# An antibody against Immunity protein 51, step by step

The starting design is an antibody Fv whose heavy chain (HC) and light chain (LC) sit across an acidic loop of bacterial Immunity protein 51. All structures and binding outcomes here are predicted, with nothing measured in the lab.

Target: MEAYNFETTIKPFFWVASEKTFSVCLNAGTYKPDIFDWRKDEGFEGNGYDWVSLAKVFVNEKRPDIAEEIKFDPEADMFCAYSSNPEKLKEFVLDFKKTCEDELAIQDLFSRAELD

Starting design: VH: QVQLVQSGAEVKKPGSSVKVSCKASGYDFKTGTIHWVRQAPGQGLEWMGIIFPGIDITYYNQRFKGRVTITADESTSTAYMELSSLRSEDTAVYYCARKDPEIQALLYWGQGTLVTVSS VL: DIVMTQTPLSLSVTPGQPASISCRSSQSLGKKKSNIRLHWYLQKPGQSPQLLIYKGSNRASGVPDRFSGSGSGTDFTLKISRVEAEDVGVYYCMQSLQFPRTFGQGTKLEIK

Folding the sequences together gives this model.
């Protein structure tokens, strides 16, 4: 029951649980695609690779305490972050989504993103 | 050791369907992806589609016009590719492959499954 | 769809001589080395494809250092500094930037 409330809270990110590995994913283009528009001439298209670029800046600057726990496995239009530590991955996606909802904060972070 | 083992060769008639299996081992099947690639005799490689097994999301090459269906069974760690309305030009070796998440490239390939379509 | 064009389609090489294969994409696959979404495969006779080079220039595990990849943007090159008998097969480039994934037509390498 708590998993259902968590999964609703993180939408449109979605959670994938397995025995050893946990993932949180986003189908790129469905959530805040406009974040990437102003750097389009640099090669940012808002795909899964670009979402990883943004997520890396976020985790390294805002959550360095969990950075080594969070790995990324994008696939063209799919952003994916994974960890063997589900508690840290949940902290990641909750905080990352909250930051994405803050237009000024997310644009500031994106200004430092490097193409992945 | 990551391993992809495919079902055996098949001979099919035009207009029928074929379903090729790909059993995965050595990694967490639910969190990975499986790609399907085919190769007609003497021809190059052609990407058919991908499945994300844990969420049952698929992307297909539009060249197959809805004739391909990719599925996965998490309980058996097996992906399937079904190709319908078979034509003689669908005669090919069908491969499954897995991306390595560290290097972000298709590193692991099944042994291939020959599907022959003839009347 | 991203079109991948390989040249030449066929090579016949004396053992010990170099070989070079070109791959061009219809749109940029990345300009920064860490961001290049172009990979090279070798399919030896009767075998499944095997990864040689990933992300433009990185050799896969177990691939000899006589193989090297280079390029960025839309132009990529695979080089073999000294061709050996076991290098016979068909070489493919593939882009992983977009769905559908697309391959070059293949370059068949033969020994003279």
């Amino acid at each position: 029951m708590e998993a259902y409330n968590f999964e609703t809270t993180i939408k449109p990110f979605f959670w994938v649980a397995s025995e050893k590995t946990f993932s949180v994913c986003l189908n790129a283009g469905t959530y805040k695609p406009d974040i990437f528009d102003w750097r389009k001439d640099e090669g940012f298209e808002g795909n899964g690779y670009d979402w990883v670029s943004l997520a890396k800046v976020f985790v390294n600057e805002k959550r360095p305490d969990i950075a080594e726990e969070i790995k990324f496995d994008p696939e063209a239009d799919m952003f994916c972050a994974y960890s063997s530590n589900p508690e840290k991955l949940k902290e990641f996606v909750l905080d990352f989504k909250k930051t994405c909802e803050d237009e000024l904060a997310i644009q500031d972070l994106f200004s430092r993103a490097e193409l992945d | 050791q990551v391993q992809l083992v495919q079902s055996g060769a098949e001979v099919k008639k035009p207009g029928s369907s074929v379903k090729v299996s790909c059993k995965a081992s050595g990694y967490d099947f639910k969190t990975g992806t499986i790609h399907w690639v085919r190769q007609a005799p003497g021809q190059g490689l052609e990407w058919m589609g991908i499945i994300f097994p844990g969420i049952d999301i698929t992307y297909y090459n539009q060249r197959f016009k809805g004739r391909v269906t990719i599925t996965a069974d998490e309980s058996t760690s097996t992906a399937y590719m079904e190709l319908s309305s078979l034509r003689s030009e669908d005669t090919a070796v069908y491969y499954c492959a897995r991306k390595d998440p560290e290097i972000q490239a298709l590193l692991y390939w099944g042994q291939g499954t020959l599907v022959t379509v003839s009347s | 769809d991203i079109v991948m064009t390989q040249t030449p389609l066929s090579l016949s090489v004396t053992p010990g001589q170099p070989a070079s294969i070109s791959c061009r994409s219809s749109q940029s696959l990345g300009k920064k080395k860490s961001n290049i979404r172009l990979h090279w495969y070798l399919q030896k006779p009767g075998q499944s494809p095997q990864l040689l080079i990933y992300k433009g220039s990185n050799r896969a595990s177990g691939v000899p250092d006589r193989f090297s990849g280079s390029g960025s943007g839309t132009d990529f090159t695979l080089k073999i500094s000294r061709v050996e008998a076991e290098d016979v097969g068909v070489y493919y480039c593939m882009q992983s930037l977009q769905f559908p994934r697309t391959f070059g037509q293949g370059t068949k390498l033969e020994i003279k």

Numbering is sequential along each chain, and residues without HC or LC belong to the target.

At the centre, HC Lys99 forms salt bridges with Asp73 and Glu75, while HC His35 and LC Arg101 also engage Glu75. To one side, HC loops cover Phe14, Ala17, Ser18, Thr21 and Met78. To the other, LC Arg37 rests against Tyr49 and pairs with Asp116.

Each step mutates the template, meaning the best design so far, and is compared with it.

## 1. HC Pro101 and Glu102

Which binds more strongly, the template or a variant taking HC proline 101 to glycine and HC glutamate 102 to glutamine? The template, by a wide predicted margin.

HC Pro101 lies against Asp73, and HC Glu102 grazes Lys71. The variant cannot be placed reliably, so its contacts offer no explanation, though glycine may loosen the loop.

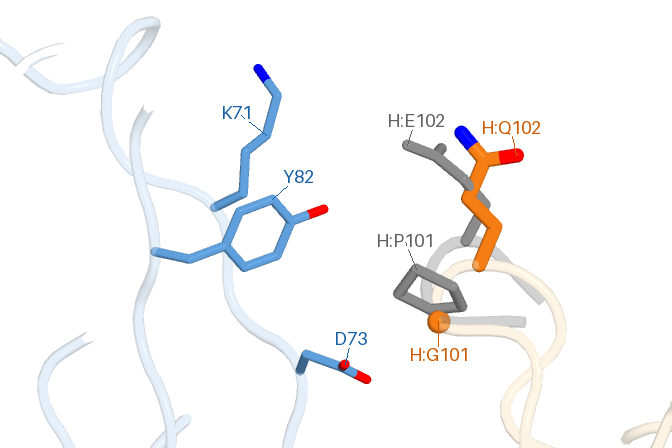
HC proline 101 to glycine and glutamate 102 to glutamine, with old side chains gray, new ones orange, and target Lys71, Asp73 and Tyr82 blue. In every panel, a dashed line is a polar contact in that particular model; the description keeps to bonds found in a majority of the models.

## 2. LC Lys32 and Gly56

Is changing LC lysine 32 to arginine and LC glycine 56 to leucine harmful or helpful? Neither: the prediction is roughly neutral, and the template stays.

The lysine only brushes Glu114, whereas arginine forms a salt bridge with it and hydrogen-bonds to the Leu115 backbone, without evident benefit. LC position 56 makes no lasting contact either way.

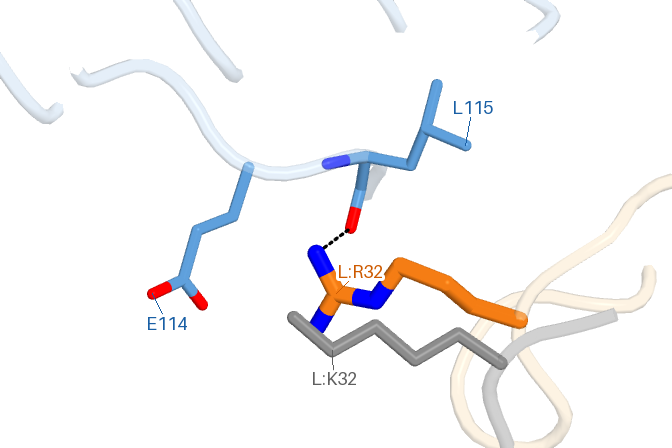
LC lysine 32 to arginine, with Glu114 and Leu115.

## 3. HC Thr31 and LC Asn35

Do HC threonine 31 to valine and LC asparagine 35 to tyrosine leave the antibody better or worse at binding its target? Predicted binding is about equal, so neither is kept.

Both inherit their predecessors' contacts: valine with Thr21, tyrosine with Leu115 and Asp116.

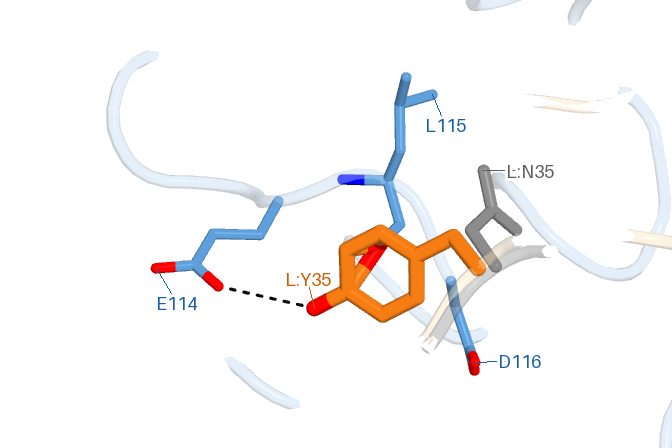
LC asparagine 35 to tyrosine, with Glu114, Leu115 and Asp116.

## 4. HC Ile57 and LC Arg101

Would HC isoleucine 57 to tyrosine plus LC arginine 101 to threonine improve the template? Yes, a predicted improvement, and both carry forward.

Tyrosine keeps the packing against Met78 and adds a hydrogen bond to Asp77. Threonine gives up arginine's salt bridge to Glu75. The tyrosine may outweigh that loss, but neither mutation is tested alone.

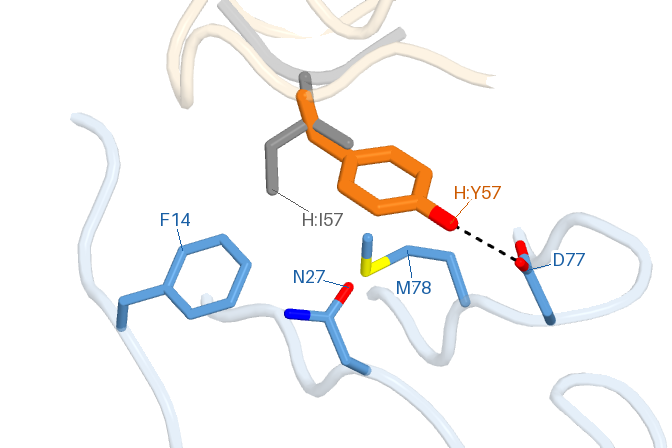
HC isoleucine 57 to tyrosine, with Phe14, Asn27, Asp77 and Met78.

## 5. HC Thr31

Is HC threonine 31 to methionine a help, a hindrance or neither? A predicted help, and it joins the template.

Threonine reaches only Thr21, while methionine also lies along Val16, Ser18 and Phe22. Since the short valine in step 3 brings no evident gain, reach probably matters more than hydrophobicity alone.

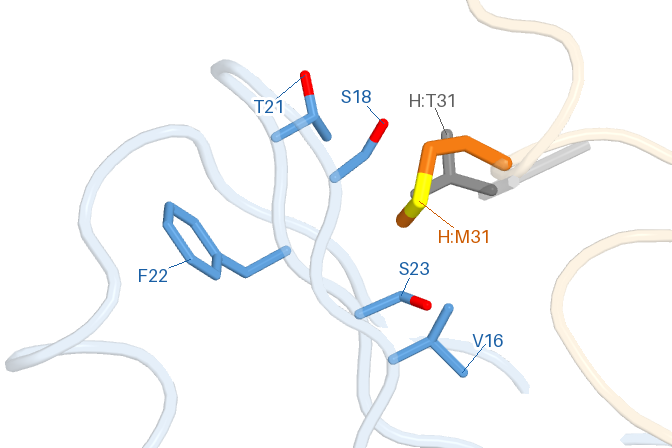
HC threonine 31 to methionine, with Val16, Ser18, Thr21 and Phe22.

## 6. HC Pro101, LC Asn35 and LC Phe99

How do HC proline 101 to glycine, LC asparagine 35 to arginine and LC phenylalanine 99 to methionine together rank against the template? The template is predicted to bind far more strongly.

Arginine adds a salt bridge to Asp50, but glycine nearly loses Asp73, and methionine keeps Asp77 while losing Ala76. The glycine, shared with step 1, is a suspect, though never isolated.

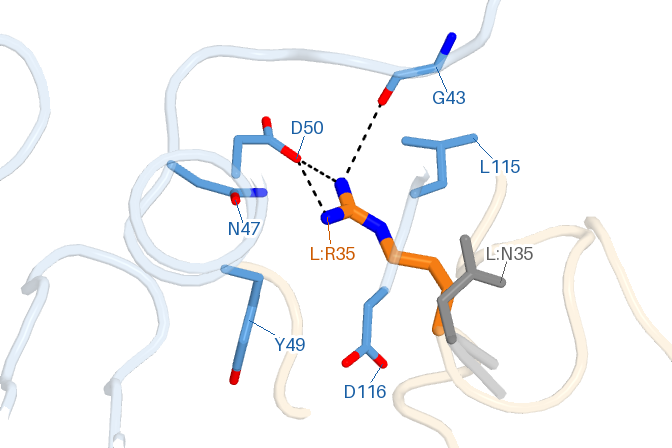
LC asparagine 35 to arginine, with Gly43, Asp50, Leu115 and Asp116.

## 7. HC Asp28 and LC Asn35

Do HC aspartate 28 to tyrosine and LC asparagine 35 to phenylalanine harm or help the complex? The computed effect is roughly neutral, so the template stands.

Tyrosine trades a hydrogen bond with Ser18 for packing against Thr21. Phenylalanine retains Leu115 and Asp116 and adds Tyr49. As in step 3, a ring here shows no clear advantage.

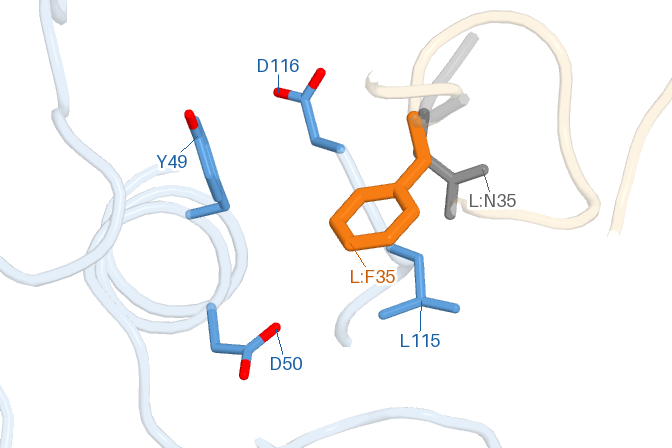
LC asparagine 35 to phenylalanine, with Tyr49, Leu115 and Asp116.

## 8. HC Gln104

Does HC glutamine 104 to tyrosine leave the antibody with a firmer or a looser hold on the target? The predicted hold is far looser, so glutamine stays.

Tyrosine still touches Pro74 and gains Tyr49 and Asp116, but lacks glutamine's hydrogen bond to Asp73. That bond also vanishes in step 2 at no evident cost, so the ring's bulk may be the larger problem.

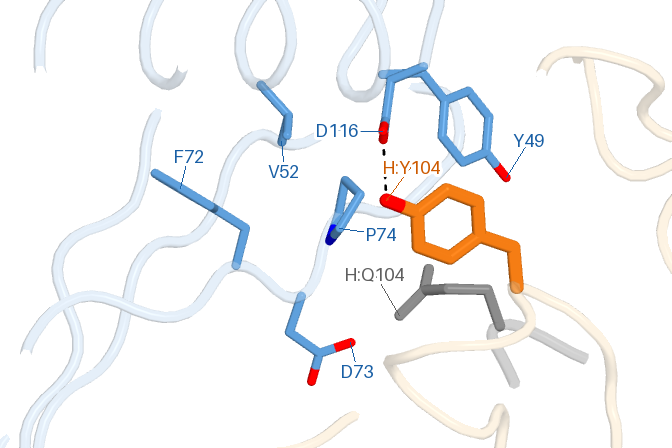
HC glutamine 104 to tyrosine, with Tyr49, Asp73, Pro74 and Asp116.

## 9. HC Gly54, LC Leu97 and LC Phe99

Would HC glycine 54 to tyrosine, LC leucine 97 to methionine and LC phenylalanine 99 to tyrosine make a better template? No, they are a large predicted setback.

HC Tyr54 firms up a faint contact with Val16, LC Met97 stays marginal, and LC Tyr99 adds a hydrogen bond to Glu75. HC Gln104 loses its bond to Asp73, but these contacts hardly explain such a drop.

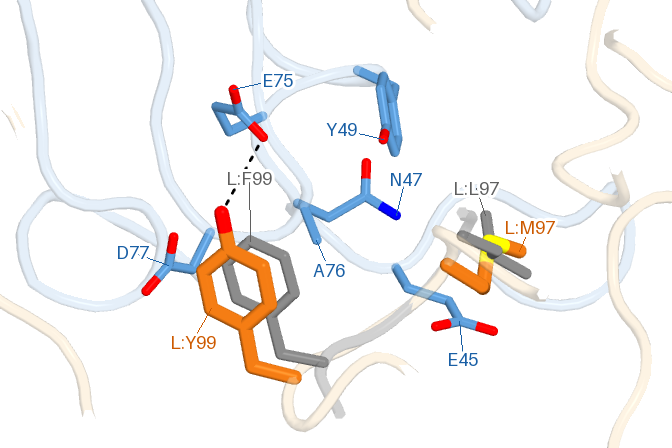
LC phenylalanine 99 to tyrosine and leucine 97 to methionine, with Tyr49, Glu75, Ala76 and Asp77.

## 10. HC Thr33

What is the verdict on HC threonine 33 to serine? It helps predicted binding and enters the template.

Serine keeps the hydrogen bond to Glu75 while shedding threonine's packing against it. Removing the methyl group may let the hydroxyl meet the carboxylate with less crowding.

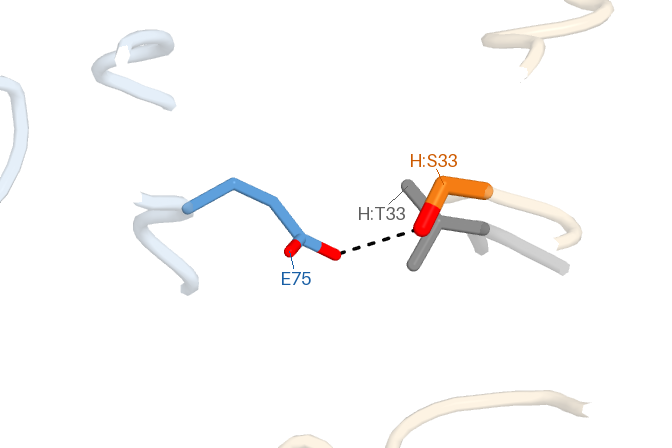
HC threonine 33 to serine, with Glu75.

## 11. HC Lys99

Which ranks higher, HC lysine 99 to histidine or the template? They look equivalent as modelled, and lysine stays.

Histidine replaces the salt bridges to Asp73 and Glu75 with hydrogen bonds and loses the bond to the Pro74 backbone. Engaging both acids may matter more than carrying a full charge.

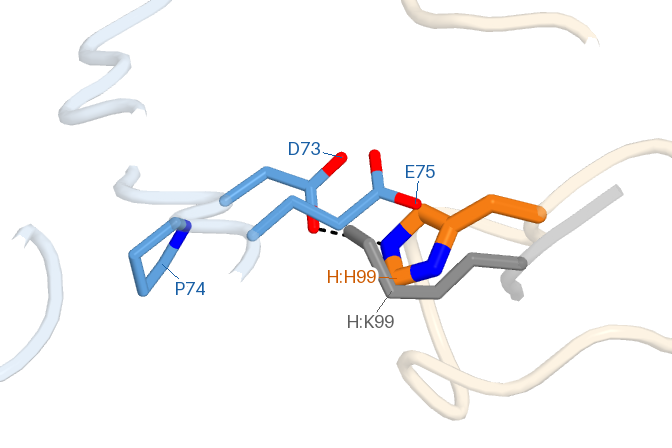
HC lysine 99 to histidine, with Asp73, Pro74 and Glu75.

## 12. HC Ser33

Is HC serine 33 to glycine harmful or helpful? It is predicted to be very harmful.

Glycine loses the hydrogen bond and scarcely reaches Glu75. Together with step 10, this suggests a need for a hydroxyl on a small side chain, although added backbone flexibility could also hurt.

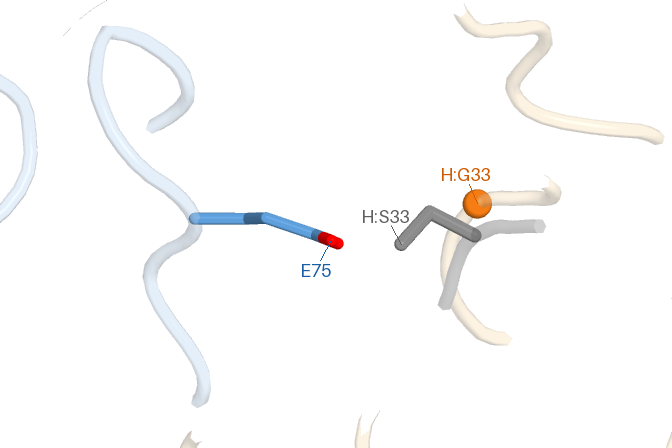
HC serine 33 to glycine, with Glu75.

## 13. HC Pro53

Does the antibody bind more or less tightly after HC proline 53 to valine? Binding is predicted to be about equal, so proline remains.

Neither residue holds a contact with the target, which may explain the indifference.

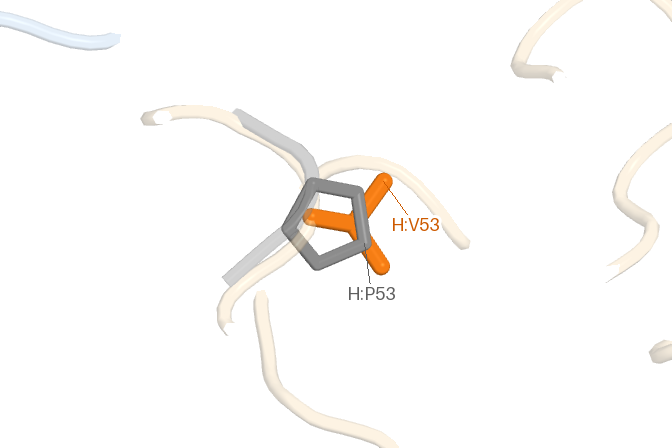
HC proline 53 to valine, with no target residue close enough to draw.

## 14. HC Tyr59 and LC Gln98

Would HC tyrosine 59 to lysine with LC glutamine 98 to tryptophan be an improvement? No, a predicted setback.

Lysine turns a glancing contact with Asp77 into a salt bridge. Tryptophan preserves a hydrogen bond to Glu45 and spreads over Glu45, Asn47 and Asp77. These richer contacts leave the decline unexplained.

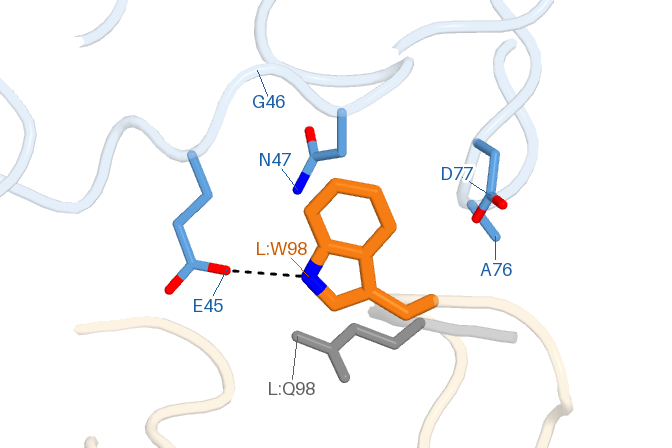
LC glutamine 98 to tryptophan, with Glu45, Asn47 and Asp77.

## 15. HC His35, LC Gly56 and LC Thr101

Are HC histidine 35 to alanine, LC glycine 56 to leucine and LC threonine 101 to tyrosine a help or a hindrance? A predicted help, and all three are kept.

Alanine gives up histidine's hydrogen bond to Glu75. Where threonine has no lasting contact, tyrosine hydrogen-bonds to Glu75 and the Ala76 backbone and leans against Ala76. Leucine stays off the interface. Alanine may make room for tyrosine to take over, but their contributions cannot be separated.

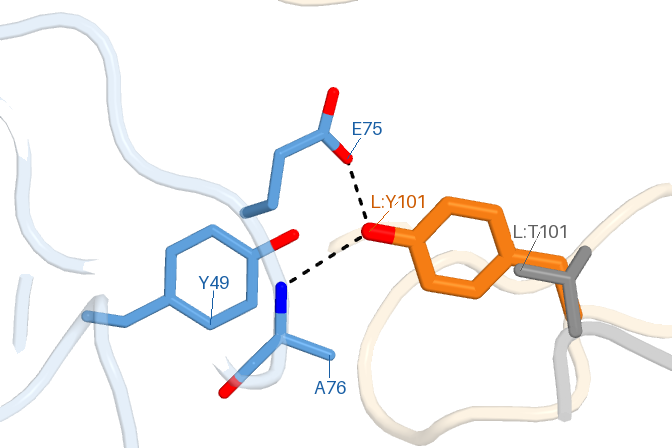
LC threonine 101 to tyrosine, with Tyr49, Glu75 and Ala76.

## 16. LC Arg37

Which binds more strongly, LC arginine 37 to tyrosine or the template? The prediction favors the template by far.

Tyrosine still meets Tyr49, but substitutes hydrogen bonds and packing for the salt bridge to Asp116. Positive charge seems important here.

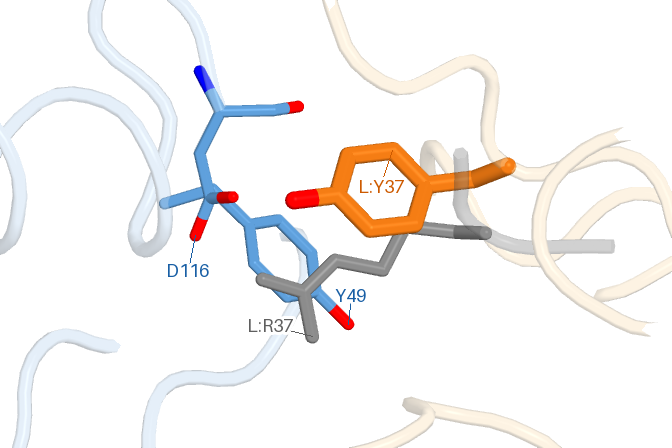
LC arginine 37 to tyrosine, with Tyr49 and Asp116.

## What this target wants

The best design comes from step 15. It carries HC Met31, Ser33, Ala35 and Tyr57 with LC Leu56 and Tyr101, and is predicted to bind far better than the start, through a confidently modelled interface.

Final design: VH: QVQLVQSGAEVKKPGSSVKVSCKASGYDFKMGSIAWVRQAPGQGLEWMGIIFPGIDYTYYNQRFKGRVTITADESTSTAYMELSSLRSEDTAVYYCARKDPEIQALLYWGQGTLVTVSS VL: DIVMTQTPLSLSVTPGQPASISCRSSQSLGKKKSNIRLHWYLQKPGQSPQLLIYKLSNRASGVPDRFSGSGSGTDFTLKISRVEAEDVGVYYCMQSLQFPYTFGQGTKLEIK

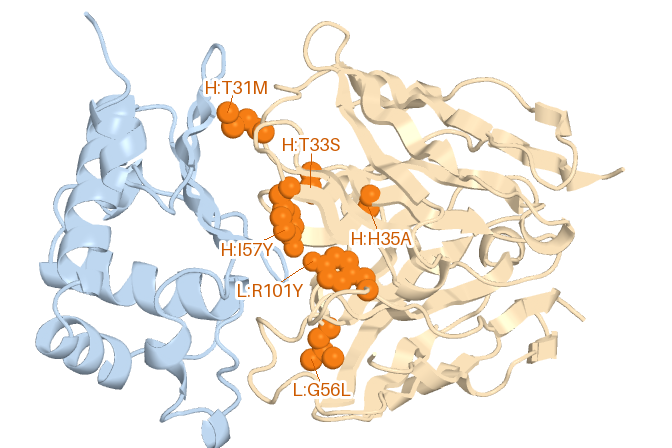
The final complex, with the target pale blue, the binder pale orange and side chains that differ from the start as orange spheres.

The predictions favor hydrogen-bond donors around Asp73 and Glu75: a small hydroxyl at HC 33, lysine or histidine at HC 99, and tyrosine at LC 101 alongside alanine at HC 35. On the flanks, they favor a long hydrophobic side chain at HC 31 for the patch around Val16 and Phe22, and arginine at LC 37 for Asp116. HC Tyr57 ends up against Asn27 and Met78, though its support, like that for LC Tyr101, comes only from combined mutations.

They argue against glycine at HC 33 and probably HC 101, and against tyrosine at HC 104 or LC 37. LC Phe99 is prudent to keep, since both combinations replacing it fare badly. Extra contacts alone are a poor guide: several variants gain them while predicted binding stays level or falls.